# Mutating a nanobody against Planococcaceae thioredoxin

Target, thioredoxin from Planococcaceae: MEEWSIDQWNKERTNTEQTALFVYTTMCGTCQVAEKMLAIIQTMRPNLRIGKINVQFASQLVEQYKIESVPCLLVEKQGNMEQKLYAFQSVPYLLEIFDKKTLT

Starting nanobody, numbered sequentially along the chain: QVQLQESGGGLVQAGGSLRLSCAASGYTLSDSNVGWYRQAPGKEREFVAAIFVDGFKIYADSVKGRFTISRDNAKNTVYLQMNSLKPEDTAVYYCAAEDHENSEEKYWGQGTQVTVSS

The predicted pose of the binder on its target:
């Protein structure tokens, strides 16, 4: 999963039908678990555009998206916010989030 | 020369409160992301709470609503207010700090014991 700047996030979200941004910190272990789940998702859906950004470099996004905690997944479709996730739950749950309205 | 020192641990009855302090010397905590971690005997160290340079705070689900992290920059100190303590909160509590601009180094305190009796 590629590390993205804020500028790269904005480029991806405007140029791609579906994009996601994983907001994380190195300070919590649940962020590592969430990243591993997203890595599995990318293996199963190699064309999904998912990036990651360390929250310490993402204060503009925290303010813009009203991010309250990490790990956090921002999911946009056609440049519009669809979901802001804090509970990653399971790989099947995340697959359902990405597959909804875009695979059919 | 960077040293972090935890204090405020002790023995407390279930339902009680403690406030832990993490004071730094040789390092400015206001330029740091600071976290609290805990380790119970025979278990892996787990994340408890963090406060970021910009004031953003995060909590582990097991402590959300009961614990509050805060910072006093004038005292170069970070606090963990622990309310409604449970026996499951019994652990050695550690603070750790990392520079928000240079996150390759993390500094750890030596730990303070918190014991919650039923």
């Amino acid at each position: 999963m590629e590390e993205w700047s804020i500028d790269q996030w904005n480029k991806e979200r405007t140029n791609t039908e579906q994009t996601a941004l994983f907001v994380y910190t190195t300070m919590c272990g649940t962020c590592q678990v969430a990243e591993k789940m997203l890595a599995i998702i990318q293996t199963m859906r190699p064309n999904l555009r998912i990036g990651k950004i360390n929250v310490q470099f993402a204060s503009q996004l925290v303010e813009q998206y009203k991010i309250e905690s990490v790990p956090c997944l921002l999911v946009e479709k056609q440049g519009n916010m669809e979901q802001k996730l804090y509970a990653f739950q399971s790989v099947p749950y995340l697959l359902e989030i990405f597959d909804k309205k875009t695979l059919t | 020369q960077v040293q972090l020192q935890e204090s405020g641990g002790g023995l407390v009855q279930a339902g009680g409160s403690l406030r832990l302090s993490c004071a730094a010397s040789g390092y400015t905590l206001s330029d740091s992301n600071v976290g609290w971690y805990r380790q119970a005997p025979g278990k892996e160290r787990e994340f408890v709470a963090a406060i970021f340079v910009d004031g953003f705070k995060i909590y582990a689900d097991s402590v959300k609503g009961r614990f509050t992290i805060s910072r006093d920059n004038a005292k170069n100190t970070v606090y963990l207010q622990m309310n409604s303590l449970k026996p499951e909160d019994t652990a050695v509590y550690y603070c750790a700090a990392e520079d928000h601009e240079n996150s390759e180094e993390k500094y750890w305190g030596q730990g303070t014991q918190v014991t919650v009796s039923s």

All structures and binding changes here are computed predictions, not laboratory measurements.

## Trial 1: Asp54Asn/Glu98Gln/Lys106Arg

In the binder's CDR2, Asp54 grazes target Ser59. In CDR3, Glu98 hydrogen-bonds to target Thr26 and rests against Met27, while Lys106 brushes both. Together, the mutations strengthen predicted binding, and the variant becomes the current lead.

Asn54 hydrogen-bonds to target Ser59 and the Val55 backbone. Gln98 keeps the Thr26 bond but loses the Met27 packing, Arg106 only grazes Thr26, and binder Phe56 gains contact with target Val70. Amides can donate hydrogen bonds where carboxylates cannot, which may suit this uncharged patch, although no mutation is tested alone.

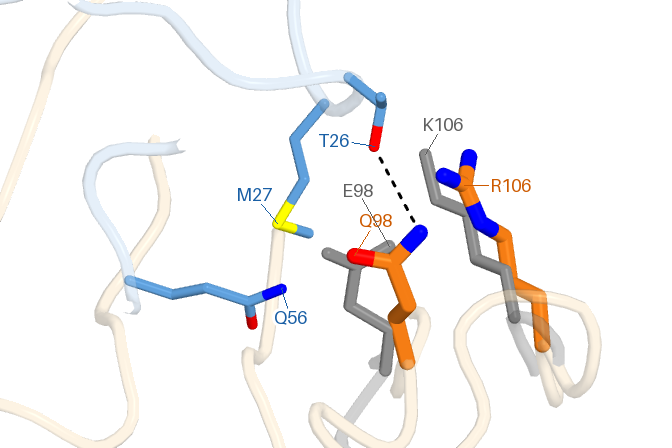
Glu98Gln and Lys106Arg with target Thr26, Met27 and Gln56, showing old side chains in gray, new ones in orange and target residues in blue. Here and below, any dashes link polar atoms that lie close in one sampled model; a bond that most other predictions lack is treated as absent in the text.

## Trial 2: Lys57Thr/His100Tyr/Ser103Pro

Lys57 in CDR2 skims target Glu68. In CDR3, His100 lightly touches target Gln56 and Phe57, and Ser103 has no steady partner. When these mutations enter the current lead, predicted binding declines sharply.

No reliable bound structure emerges, and such light contacts do not explain the loss. Proline restricts the backbone and could distort CDR3.

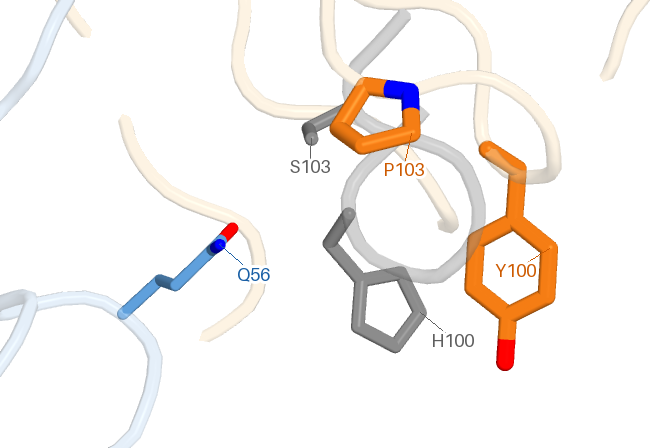
His100Tyr and Ser103Pro, overlaid on the earlier pose, with target Gln56.

## Trial 3: Phe52Trp/Lys57Thr/Glu101Arg

Phe52 in CDR2 lies against target Thr25, Met27 and Val55. Lys57 skims target Glu68, and Glu101 in CDR3 makes no lasting contact. Carrying these mutations, the binder is predicted to bind far worse than the current lead.

Its placement becomes uncertain. Tryptophan may be too large for position 52, though the two charge changes could also contribute.

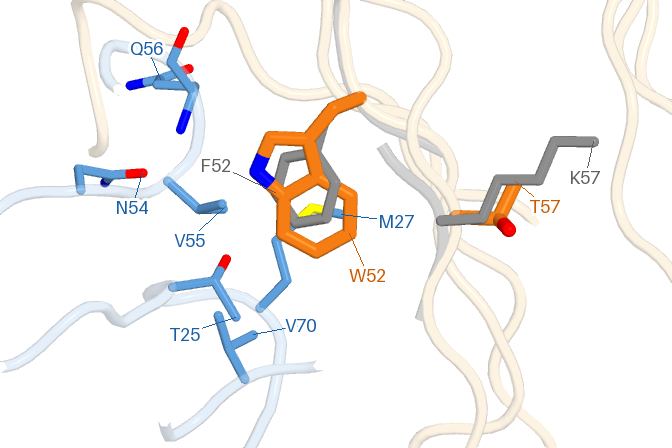
Phe52Trp and Lys57Thr, overlaid on the earlier pose, with target residues including Thr25, Met27 and Val55.

## Trial 4: Gly35Ala/Phe56Ser/Ile58Gln

Gly35 in CDR1 just reaches target Met27. In CDR2, Phe56 nestles among target Val55, Val62 and the Ile67–Val70 loop, while Ile58 meets Ser69 and Val70. Following these mutations, the target is expected to be bound less well than by the current lead.

The complex cannot be modelled with confidence. Polar replacements at 56 and 58 probably give up the nonpolar packing that covers the target's valines.

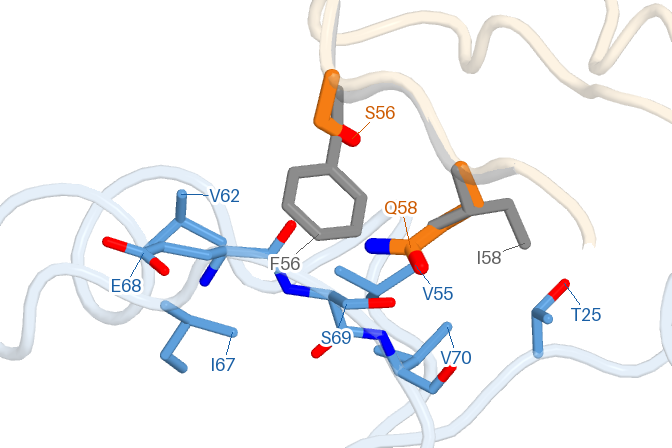
Phe56Ser and Ile58Gln, overlaid on the earlier pose, with target residues including Val55, Val62 and Ile67–Val70.

## Trial 5: Asn33Thr/Ile58Val/Gln98Asn

Asn33 in CDR1 leans on target Met27 and hydrogen-bonds to Gln56. Ile58 contacts target Ser69 and Val70, and Gln98 bonds to Thr26. In short, the prediction for this set is weaker binding.

Thr33 preserves the old contacts, and Asn98 keeps the Thr26 bond while adding Met27 packing. Binder Tyr37 also settles against Met27, and Arg106 bonds to the Thr26 backbone. However, Val58 loses target Ser69, and binder Phe52 loses Met27. Looser CDR2 packing may outweigh the gains, but the contacts give no clear answer.

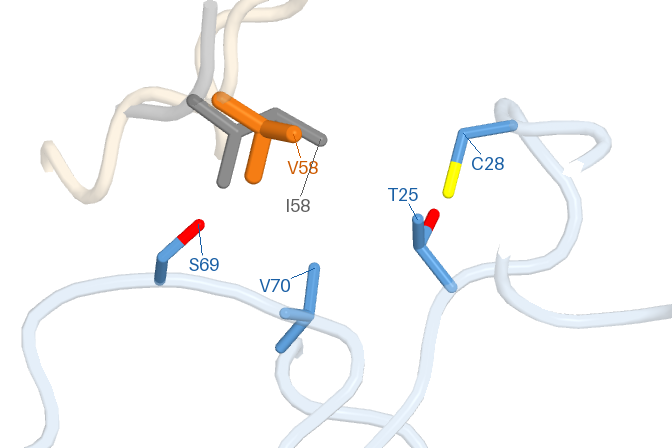
Ile58Val with target Thr25, Cys28, Ser69 and Val70.

## Trial 6: Asn54Glu/Ile58Phe/Arg106Tyr

Binder Asn54 hydrogen-bonds to target Ser59 and the Val55 backbone, Ile58 rests on Ser69 and Val70, and Arg106 grazes Thr26. For these mutations, the model expects binding to fall steeply.

No dependable pose is found. Glutamate lacks the amide's hydrogen-bond donor, and a rigid ring at 58 may not fit where isoleucine does.

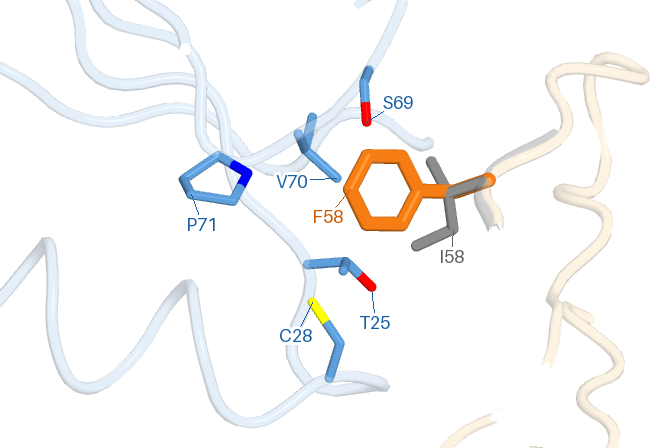
Ile58Phe, overlaid on the earlier pose, with target residues including Ser69, Val70 and Pro71.

## Trial 7: Asn33Asp/Ile58Lys/His100Phe

Binder Asn33 contacts target Met27 and bonds to Gln56, Ile58 meets Ser69 and Val70, and His100 brushes Gln56 and Phe57. These mutations greatly weaken predicted binding.

The binding mode is left unresolved. Asp33 and Lys58 would bring charges beside nonpolar target side chains, where shedding water is likely to be costly.

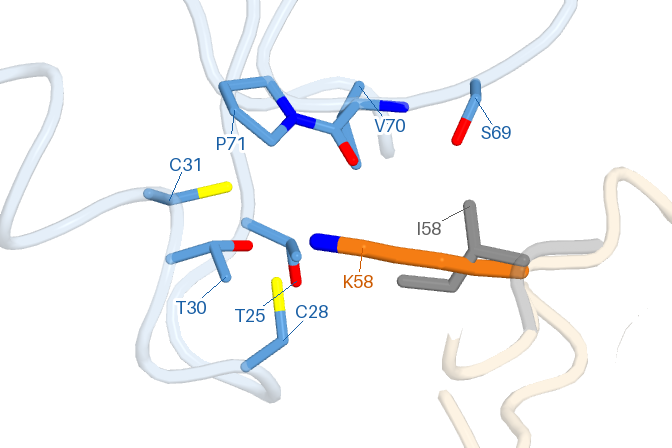
Ile58Lys, overlaid on the earlier pose, with target residues including Cys28, Ser69 and Val70.

## Trial 8: Asn54Thr/Phe56Tyr/His100Ser

Binder Asn54 bonds to target Val55 and Ser59, Phe56 sits between the target's helix and its Ile67–Val70 loop, and His100 skims Gln56 and Phe57. When all are replaced, predicted binding drops markedly.

No trustworthy complex results. Threonine may not reproduce the amide's bonds, and tyrosine's hydroxyl may find neither room nor a partner at 56.

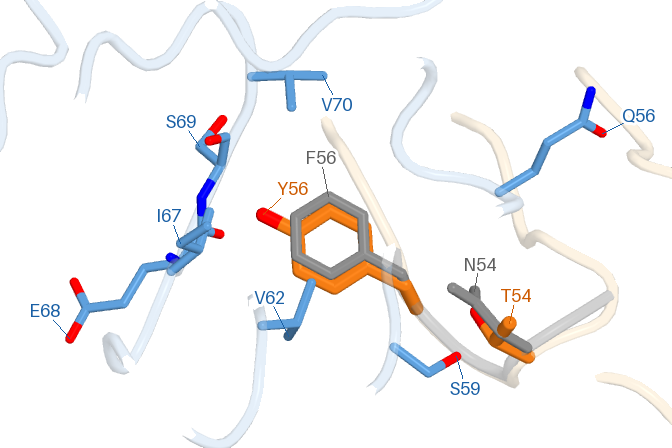
Phe56Tyr and Asn54Thr, overlaid on the earlier pose, with target residues including Ser59, Val62 and Ile67–Val70.

## Trial 9: Phe52Tyr/Asn54Asp/Gln98Leu

Binder Phe52 contacts target Thr25, Met27 and Val55. Asn54 hydrogen-bonds to target Val55 and Ser59, and Gln98 to Thr26. With these mutations, the binder is expected to bind much worse than the current lead.

The pose is again uncertain. The starting design forms an interface with Asp54, so that reversion is unlikely to be the whole cause. Leu98 has no side-chain group to bond with Thr26, and Tyr52 may crowd its site.

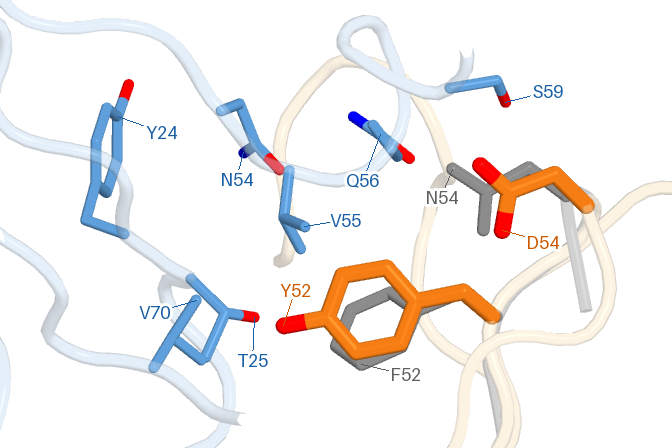
Phe52Tyr and Asn54Asp, overlaid on the earlier pose, with target residues including Thr25, Val55 and Ser59.

## Trial 10: Phe52Leu/Phe56Asn/Ile58Trp

These CDR2 residues form a nonpolar strip, with Phe52 against target Thr25, Met27 and Val55, Phe56 spanning Val55, Val62 and Ile67–Val70, and Ile58 on Ser69 and Val70. After these mutations, modelled binding is far weaker than the current lead's.

No convincing placement is found. Asn56 probably sacrifices the ring's broad packing, while Trp58 may be too bulky.

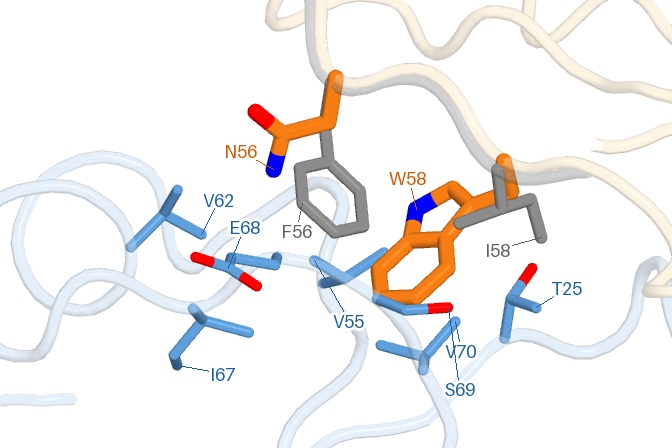
Ile58Trp and Phe56Asn, overlaid on the earlier pose, with target residues including Val55, Val62 and Ile67–Val70.

## Trial 11: Ala50Gly/Phe52Ile/Phe56Trp

In CDR2, Ala50 and Phe52 both touch target Met27, with Phe52 also reaching Thr25 and Val55. Phe56 lies against the target's helix and Ile67–Val70 loop. In brief, the forecast is much weaker binding.

The new contacts cannot be read reliably. Gly50 removes a methyl group from beside Met27, and Trp56 may overfill its site, but the effects cannot be separated.

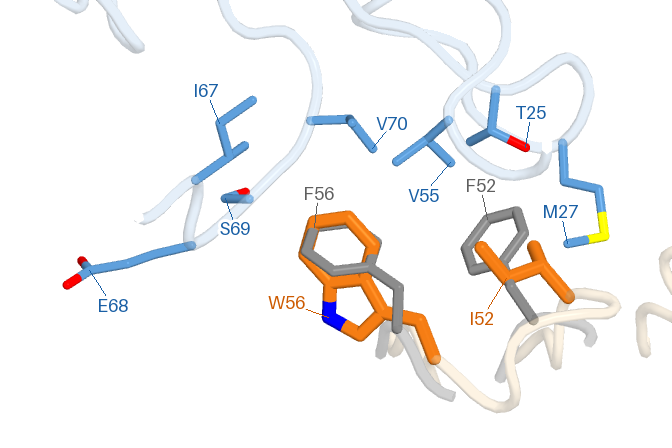
Phe56Trp and Phe52Ile with target residues including Met27, Val55 and Ile67–Val70.

## Trial 12: Gly35Thr/Phe52Gly/Ile58Asn

Binder Gly35 grazes target Met27, Phe52 covers Thr25, Met27 and Val55, and Ile58 meets Ser69 and Val70. Here the model expects a large fall in binding.

It offers no firm pose. Gly52 and Asn58 probably remove too much nonpolar surface, and Thr35 may intrude on the space for Met27.

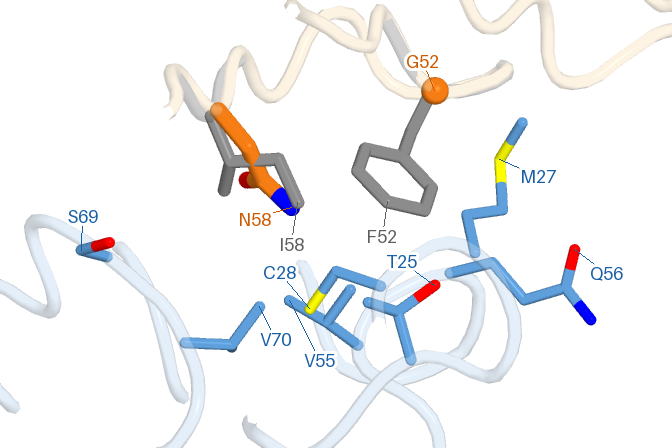
Ile58Asn and Phe52Gly, overlaid on the earlier pose, with target residues including Met27, Val55 and Val70.

## Trial 13: Phe52Ile/Lys57Thr/His100Tyr

Binder Phe52 lies against target Thr25, Met27 and Val55, Lys57 skims Glu68, and His100 brushes Gln56 and Phe57. Together, the mutations greatly strengthen predicted binding, and this variant becomes the current lead.

Ile52 contacts target Val55 and Gln56, giving up Thr25 and Met27. Tyr100 hydrogen-bonds through its backbone to Gln56, while Thr57 still only skims Glu68. Binder Asn54 gains packing against target Gln56, Ile58 against Thr25, and Gln98 against Met27. A compact, branched residue at 52 may let its neighbors settle closer.

Each mutation has appeared in a losing set, so credit belongs to the combination. Trial 2 differs only in having Phe52 and Pro103, which implicates one or both in that loss.

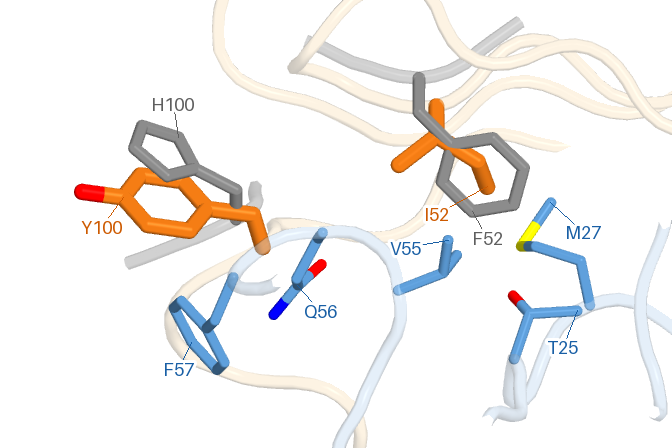
Phe52Ile and His100Tyr with target Thr25, Met27, Val55, Gln56 and Phe57.

## Trial 14: Val53His/Phe56Leu/Ser103His

In the current lead, Val53 in CDR2 grazes target Gln56, Ser103 grazes Thr26, and Phe56 contacts Val55, Val62 and Ile67–Val70. When these mutations are introduced, predicted binding declines steeply.

The binder has no well-defined placement. Leucine is nonpolar but may not match the ring's flat surface, and either histidine could also interfere.

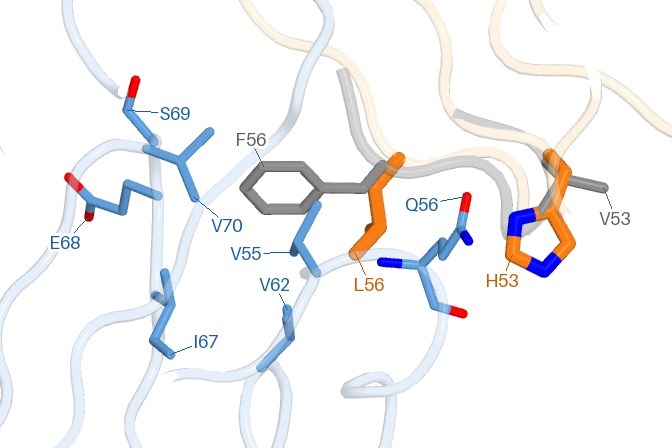
Phe56Leu and Val53His, overlaid on the earlier pose, with target residues including Gln56, Val62 and Ile67–Val70.

## Trial 15: Asn54Leu/Tyr100Val/Arg106Phe

Binder Asn54 bonds to target Val55 and Ser59 and rests against Gln56. Tyr100 bonds through its backbone to target Gln56, and Arg106 now bonds to the Thr26 backbone. Carrying these mutations, the binder is predicted to bind far worse than the current lead.

No reliable complex emerges. Leu54 and Phe106 cannot make side-chain hydrogen bonds, a likely cost, and Val100 may shift the CDR3 backbone.

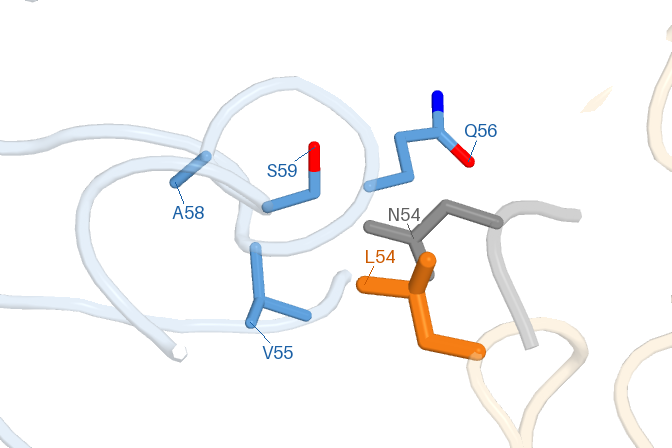
Asn54Leu with target Val55, Gln56, Ala58 and Ser59.

## Trial 16: Gly35Ser/Phe56Trp/Ile58Val

Binder Gly35 just reaches target Met27, Phe56 sits among Val55, Val62 and Ile67–Val70, and Ile58 now bridges Thr25 and Val70. Following these mutations, the target is expected to be bound much less well than by the current lead.

The pose is unresolved. Ser35 and Trp56 add bulk where space may be tight, while Val58 may be too short to bridge its partners.

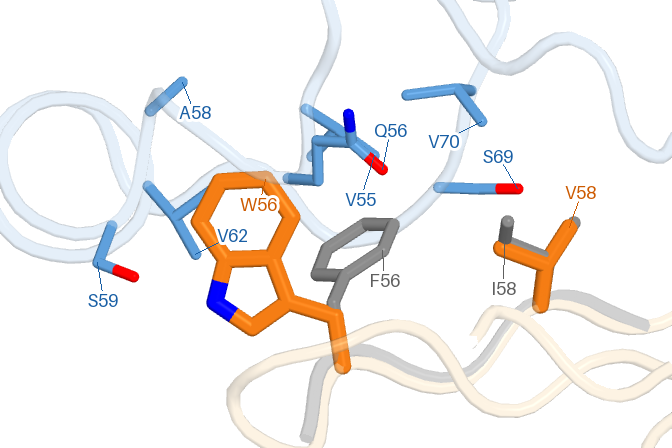
Phe56Trp and Ile58Val, overlaid on the earlier pose, with target residues including Val55, Val62 and Val70.

## The final design

The best design comes from trial 13 and carries Phe52Ile/Asp54Asn/Lys57Thr/Glu98Gln/His100Tyr/Lys106Arg. Its interface is modelled confidently, and its predicted binding is far better than the starting nanobody's.

Final sequence: QVQLQESGGGLVQAGGSLRLSCAASGYTLSDSNVGWYRQAPGKEREFVAAIIVNGFTIYADSVKGRFTISRDNAKNTVYLQMNSLKPEDTAVYYCAAQDYENSEERYWGQGTQVTVSS

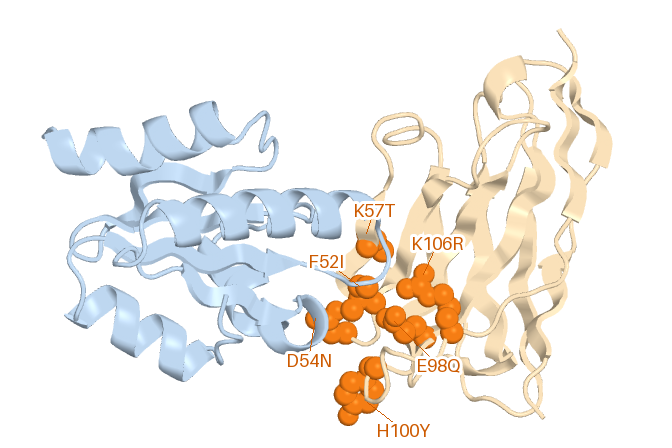
The final complex, with the target in pale blue, the binder in pale orange and side chains that differ from the start as orange spheres.

## What this target wants from a binder

The predictions favor a close-fitting nonpolar CDR2. Binder Phe56 fits between the target's helix and its Ile67–Val70 loop, and Ile58 bridges target Thr25 and Val70. Every set replacing either loses ground, whether with larger, smaller or more polar residues. At binder position 52, isoleucine against target Val55 and Gln56 is favored in combination with Thr57 and Tyr100.

Target Met27 is cradled by binder Asn33, Ala50, Gln98 and framework Phe47, while framework Tyr37 bonds to its backbone. No set adding a side chain at nearby Gly35 is favored.

Around this packing, the predictions favor hydrogen-bonding groups. Binder Asn54 engages target Val55 and Ser59, Asn33 and the Tyr100 backbone engage target Gln56, and Gln98 and Arg106 engage target Thr26.

They argue against larger rings at binder positions 52, 56 and 58, charges at 33 and 58, and nonpolar replacements at 54, 98 and 106. Because every trial changes several residues, these preferences are inferred from combinations, and a mutation from a losing set may still be useful with different partners.